# Replacements in a minibinder against a T9SS type A sorting domain

The binder covered several strands and the adjoining loops of a T9SS type A sorting domain-containing protein from Chitinophagaceae, a surface of aromatic and aliphatic side chains mixed with basic ones. All structures and binding effects here were inferred by computation, not observed.

Target sequence: MEEASAKLIKFYPNPATSDITFEYQYGYDKSYTLQLYNFLGKKVYELTTTSPKISLSLTNFFRGIYVYQLRDKRGKIVESGKFQVVK

Starting design, a helical minibinder of 79 residues and the first lead: RDEMEERFDRVLRFLRRSGNPSLRRFARVFARYYRRYRRNRGRSPREADRIFDAMSSEFPRRLGSPVFMEFQEALIEQQ

Folding the sequences together gives this model.
Amino acid sequence: MEEASAKLIKFYPNPATSDITFEYQYGYDKSYTLQLYNFLGKKVYELTTTSPKISLSLTNFFRGIYVYQLRDKRGKIVESGKFQVVK
Amino acid sequence: RDEMEERFDRVLRFLRRSGNPSLRRFARVFARYYRRYRRNRGRSPREADRIFDAMSSEFPRRLGSPVFMEFQEALIEQQ
């Protein structure tokens, strides 16, 4: 099966400075969990929500690359990506 | 020893034991940054923070996005 995957979430700005917004394109009524990890694999943020947007302050984030993961209710990763924080 | 140093050690072990030759080679680069970070952490917190930032910025560029993401996903699942 060829899987044409549309991204569930978009995020902006990237690179980000003081804040970043994660915006669900669809499926947010399914209570996805957004998790962010630093480059050492430490989870630095987690939110489960049905809201179509998540706004996050980056005041306490070091600059650099972060990995995000979206998980469904069963804990399965349905999307991953990275974004950059610049200061 | 604190939580941050434990994570650095865990990541270094993961890289050294990887079946991916690119990650095994990258372990040497990671080890160099980690030594500099450790040396500065108690003596110069600002310099240690700069080294941390440099690692976080450099690693995806050195590995390329697909390898970096594979490494990160495996690391996250390990915990």

## Arg7Glu and Gln79His

The first mutant had glutamate in place of the binder's Arg7 and histidine in place of Gln79. Both originals hydrogen-bonded to the target's Gly41 backbone, and Arg7 also lay against its Leu40 and Lys42. With these replacements, predicted affinity fell. No reliable pose emerged, leaving the cause unclear.

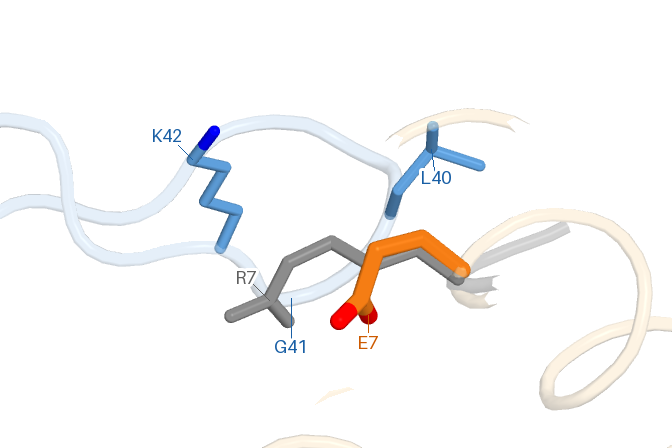
Glutamate (orange) in place of Arg7 (gray), with the target's Leu40, Gly41 and Lys42 (blue). In every panel, a dashed line is a polar contact in that particular model; only those that persist from model to model count as bonds in the text.

## Asp53Gly, Met69Phe and Ile76Pro

Glycine went in place of Asp53, phenylalanine in place of Met69 and proline in place of Ile76. On the target, Asp53 had salt-bridged Arg63, Met69 had covered Val67 and Ser80 through Lys82, and Ile76 had met Tyr37 and Gln69. The binder bearing all three underperformed the current lead in prediction. Its placement was uncertain, but glycine and proline may have destabilized their helices.

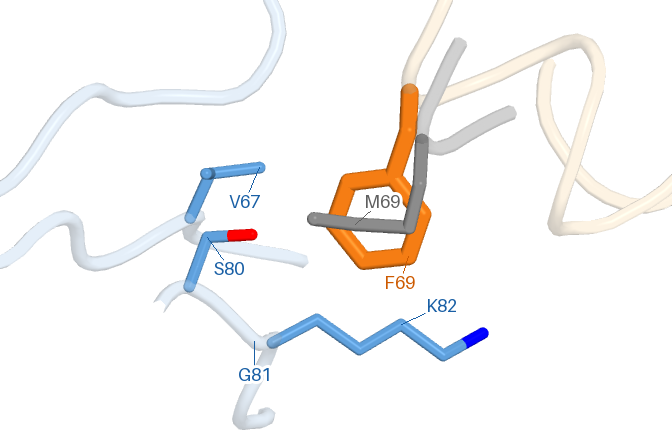
Phenylalanine in place of Met69, with the target's Val67, Ser80, Gly81 and Lys82.

## Ile76Val

This mutant had only valine in place of Ile76, the contact for the target's Tyr37 and Gln69. Should the binder carry it, the prediction ran, affinity would fall. Valine kept Tyr37 but lost Gln69, probably for want of reach.

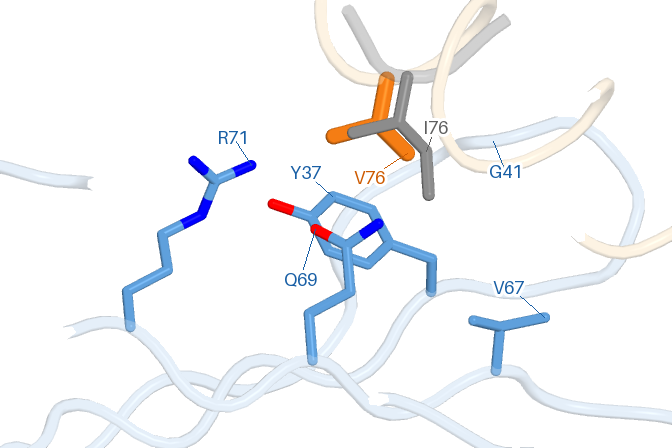
Valine in place of Ile76, with the target's Tyr37, Gln69 and neighbors.

## Met4Ser and Asp49Glu

Serine stood in place of Met4 and glutamate in place of Asp49, which had grazed the target's Leu40 and Phe62, respectively. Computed for this pair was tighter binding, and it became the current lead. Ser4 made no lasting contact, while Glu49 rested on Phe62. Its extra methylene plausibly helped, though neither replacement was tested alone.

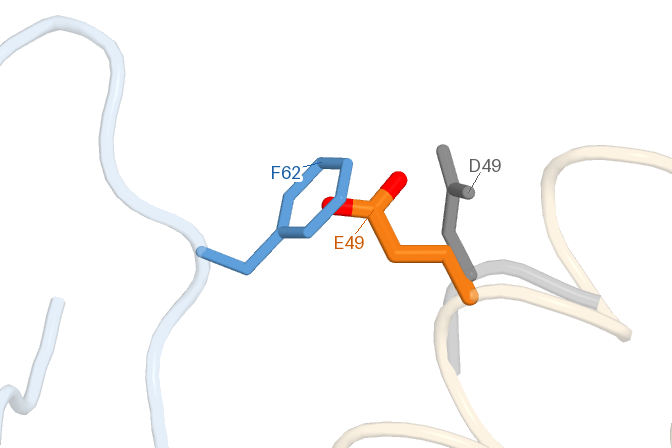
Glutamate in place of Asp49, with the target's Phe62.

## Gln72Met

Methionine went in place of Gln72, which had touched the target's Phe39 and Val67 and hydrogen-bonded to the Phe39 backbone. The replacement seemed to enhance modelled affinity and was carried forward. Met72 kept both packing partners without that bond, and the binder's Ser65 gained a hydrogen bond to the target's Lys82. A nonpolar side chain apparently suited this greasy spot better than an amide.

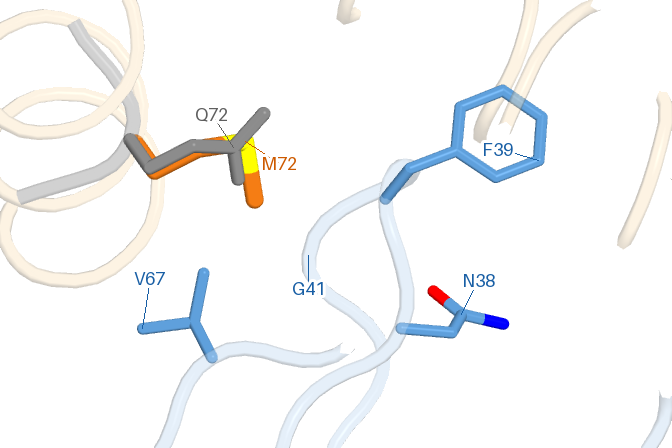
Methionine in place of Gln72, with the target's Asn38, Phe39, Gly41 and Val67.

## Met69Asn

Next came asparagine in place of Met69, which lay across the target's Val67, Ser80, Gly81 and Lys82. What this mutant did to predicted binding was reduce it sharply. Asn69 only brushed Lys82, and the binder's Glu73 lost its hydrogen bond to Ser80. A short amide probably could not cover the strands as methionine had.

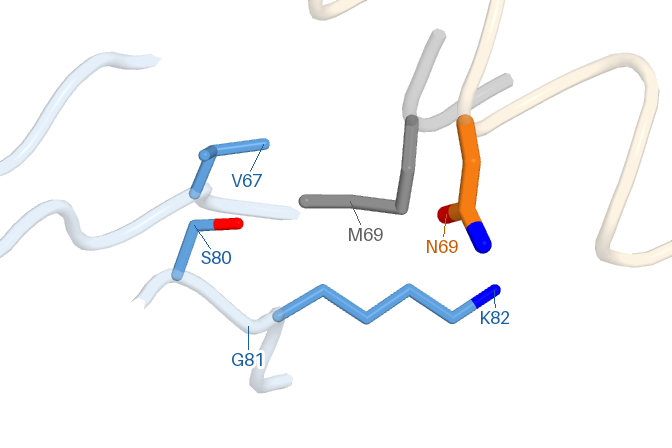
Asparagine in place of Met69, with the target's Val67, Ser80, Gly81 and Lys82.

## Pro60Val, Glu73Ala and Gln79Asn

This mutant had valine in place of Pro60, alanine in place of Glu73 and asparagine in place of Gln79. Pro60 had touched the target's Ile65, while Glu73 and Gln79 had hydrogen-bonded to its Ser80 and Gly41 backbone, respectively. With these replacements, predicted affinity rose, making this the current lead.

Val60 reached the target's Lys82 as well as Ile65, Asn79 preserved the Gly41 bond, and Ala73 gave up Ser80. The binder's Glu49 gained a hydrogen bond to the target's Arg63 backbone, and Ser56 settled against Ile65. Broader packing may have helped, but credit could not be divided.

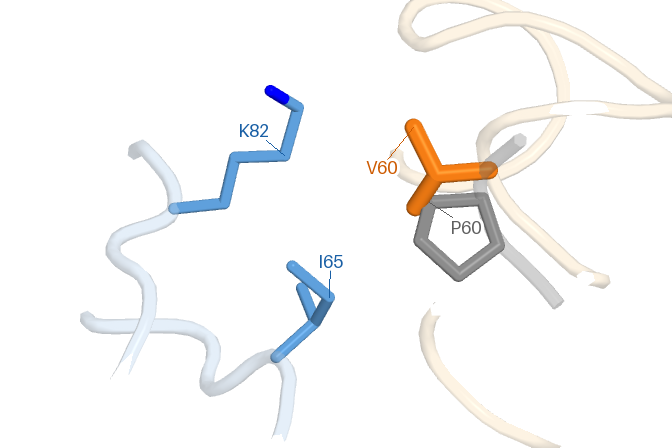
Valine in place of Pro60, with the target's Ile65 and Lys82.

## Phe8Tyr and Leu23Asp

Tyrosine went in place of Phe8, which touched the target's Phe39 and Leu40, and aspartate in place of Leu23, which had no steady target partner. The binder bearing both was predicted to fall far short of the current lead. Tyr8 kept only Leu40, and the binder's Glu3 lost its salt bridge to the target's Lys42. Asp23 stayed off the target, but its charge might have disturbed the binder's fold.

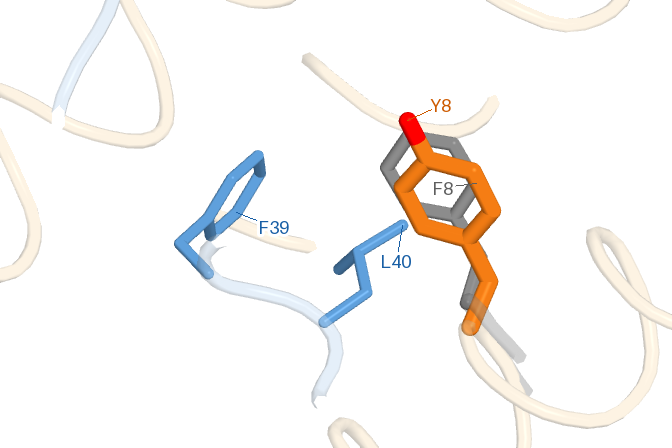
Tyrosine in place of Phe8, with the target's Phe39 and Leu40.

## Met55Lys and Ser57Val

Lysine stood in place of Met55, a contact for the target's Phe39, and valine in place of Ser57, which skimmed its Ile65 and Gln84. A binder carrying both was expected to lose much affinity. Val57 packed against both neighbors, but Lys55 left Phe39, and the binder's Glu3 and Glu49 lost the target's Lys42 and Arg63. Putting charge beside the aromatic ring was a likely cost.

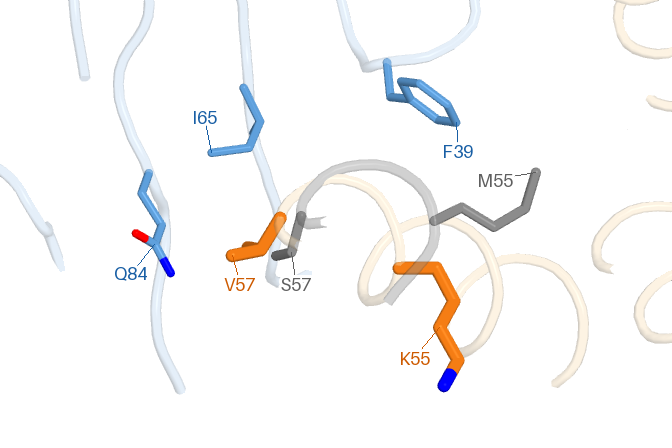
Lysine in place of Met55 and valine in place of Ser57, with the target's Phe39, Ile65 and Gln84.

## Phe8Glu, Ala48Leu and Met55Phe

This mutant had glutamate in place of Phe8, leucine in place of Ala48 and phenylalanine in place of Met55. On the target, Phe8 had touched Phe39 and Leu40, Ala48 had met Phe62, and Met55 had met Phe39. Computed binding was much weaker. Leu48 and Phe55 kept their partners, but Glu8 held neither, and the binder's Arg7 lost its Gly41 bond. Trading a ring for a charge at this hydrophobic loop was the likeliest, though unisolated, cause.

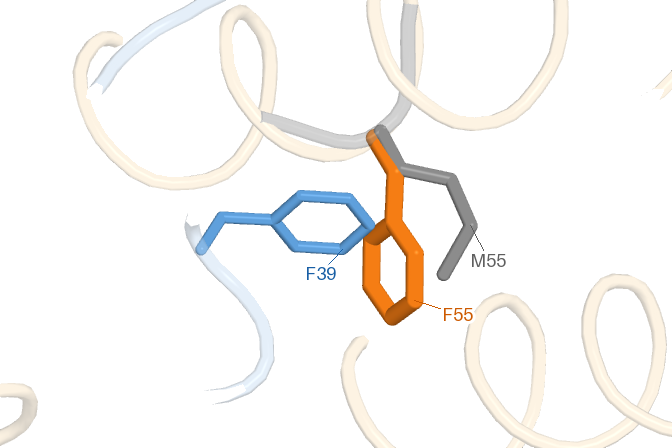
Phenylalanine in place of Met55, with the target's Phe39.

## Ser57Arg and Pro66Arg

Arginine went in place of both Ser57, which grazed the target's Ile65 and Gln84, and Pro66, which had no steady contact. The pair seemed to leave predicted affinity intact and was not kept. Arg57 leaned on Ile65 and Arg66 stayed free, suggesting tolerant, peripheral positions.

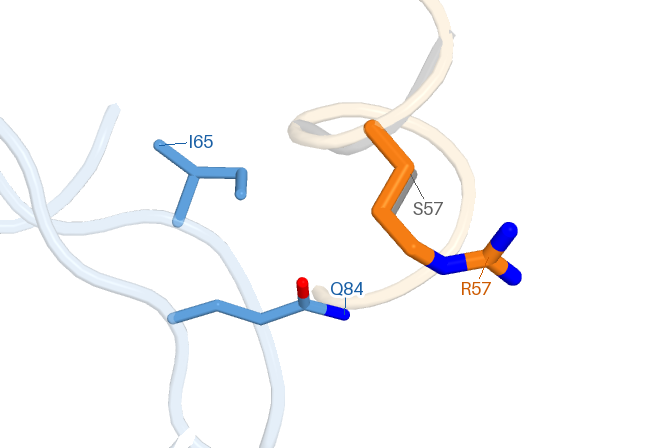
Arginine in place of Ser57, with the target's Ile65 and Gln84.

## Met55Gln and Ser57Ala

Glutamine stood in place of Met55, beside the target's Phe39, and alanine in place of Ser57, near its Ile65 and Gln84. What the mutant did to modelled binding was reduce it. Gln55 still met Phe39, and Ala57 only brushed Ile65. The amide was perhaps a poorer partner for the ring than methionine.

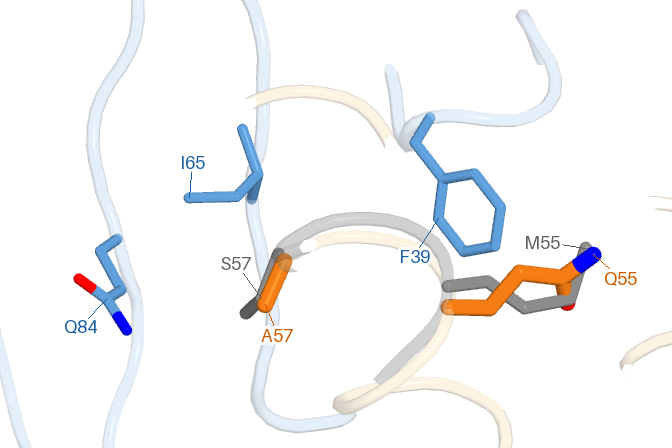
Glutamine in place of Met55 and alanine in place of Ser57, with the target's Phe39, Ile65 and Gln84.

## Phe8Tyr and Ser57Arg

This mutant combined tyrosine in place of Phe8, on the target's Phe39 and Leu40, with arginine in place of Ser57, near its Ile65 and Gln84. With both, predicted affinity stayed about where it was, as did the current lead. Tyr8 held both partners and Arg57 touched Ile65. Tyrosine thus appeared acceptable, pointing to Asp23 as the earlier liability.

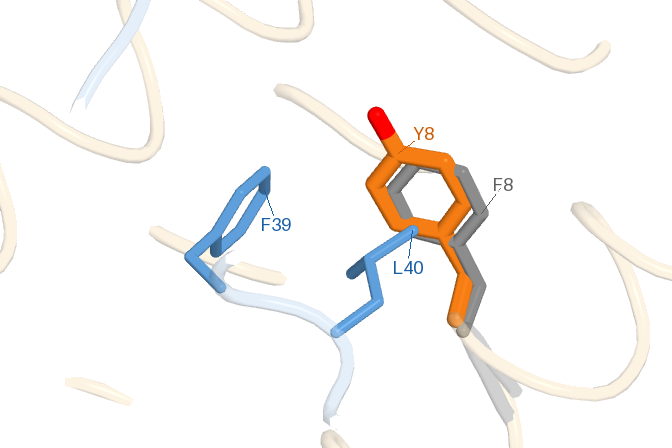
Tyrosine in place of Phe8, with the target's Phe39 and Leu40.

## Glu49Phe

Phenylalanine went in place of Glu49, which lay against the target's Phe62 and Arg63 and hydrogen-bonded to the Arg63 backbone. The binder bearing it underperformed the current lead in the model. Phe49 kept only Phe62, so a ring apparently could not make up for the polar link.

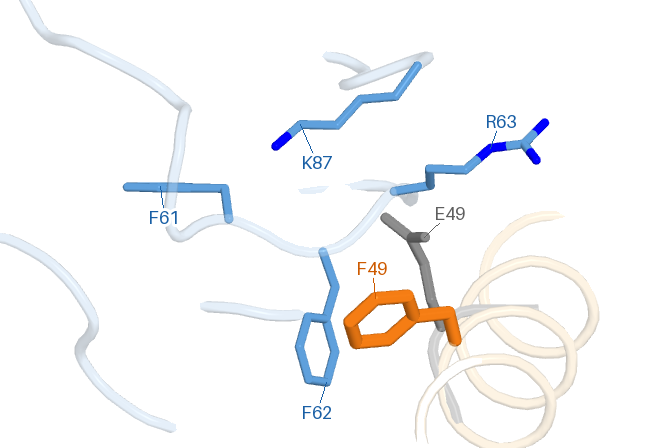
Phenylalanine in place of Glu49, with the target's Phe61, Phe62, Arg63 and Lys87.

## Ala48Trp, Ser56Leu and Ser57Phe

This mutant had tryptophan in place of Ala48, leucine in place of Ser56 and phenylalanine in place of Ser57. On the target, Ala48 had touched Phe62, Ser56 had met Phe39 and Ile65 and hydrogen-bonded to the latter's backbone, and Ser57 had skimmed Ile65 and Gln84. Should the binder carry all three, its affinity was predicted to drop steeply.

Trp48 and Leu56 kept their packing, but the Ile65 bond vanished and Phe57 found no partner. The binder's Phe30 and Phe52 also left the target's Leu40, suggesting that the combined bulk shifted the fit.

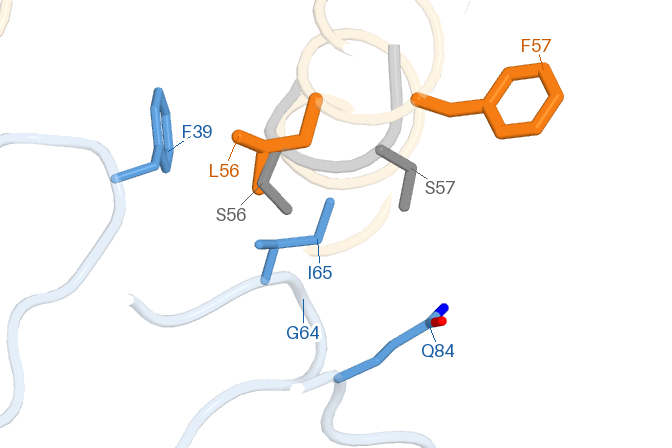
Leucine in place of Ser56 and phenylalanine in place of Ser57, with the target's Phe39, Gly64, Ile65 and Gln84.

## Ala48Lys, Phe68Trp and Glu77Arg

Lysine went in place of Ala48, tryptophan in place of Phe68 and arginine in place of Glu77. On the target, Ala48 had touched Phe62, Phe68 had covered Ile65, Val67 and Lys82, and Glu77 had salt-bridged Arg71. Computed binding was essentially unaltered, and the mutant was not kept. Lys48 and Trp68 retained their partners, while the bridge disappeared and the binder's Val60 and Met69 lost Lys82. The contacts did not explain why these losses cost so little.

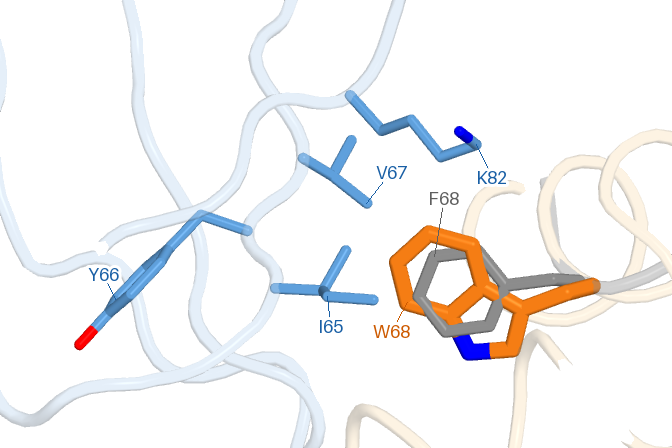
Tryptophan in place of Phe68, with the target's Ile65, Tyr66, Val67 and Lys82.

## The final design and what the target wanted

The best design carried Ser4, Glu49, Val60, Met72, Ala73 and Asn79. It had a confidently modelled interface and was predicted to bind far better than the start.

Final sequence: RDESEERFDRVLRFLRRSGNPSLRRFARVFARYYRRYRRNRGRSPREAERIFDAMSSEFVRRLGSPVFMEFMAALIEQN

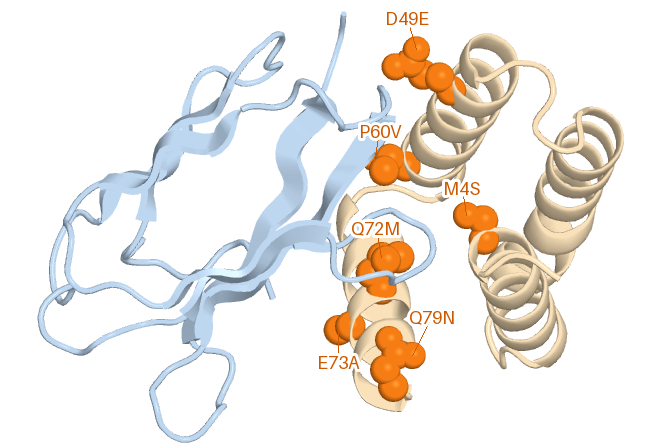
The final complex, with the target pale blue, the binder pale orange and the replaced side chains as orange spheres.

The predictions favored a nonpolar cradle for the target's Phe39 and Leu40, built from an aromatic ring at binder position 8 with Val11, Phe30, Phe52, Met55 and Met72. Over the target's strands, they favored methionine at binder position 69 and isoleucine at 76, alongside Val60 and an aromatic residue at 68.

Polar anchors completed the interface: the binder's Glu49 and Asp53 at the target's Arg63, the small Ser56 at the Ile65 backbone, and Arg7 and Asn79 at the Gly41 backbone. The models argued against charged or polar replacements in the cradle, shorter side chains at 69 and 76 and a ring at 49, and less conclusively against bulk at 56, charge at 23 and helix breakers at 53 and 76.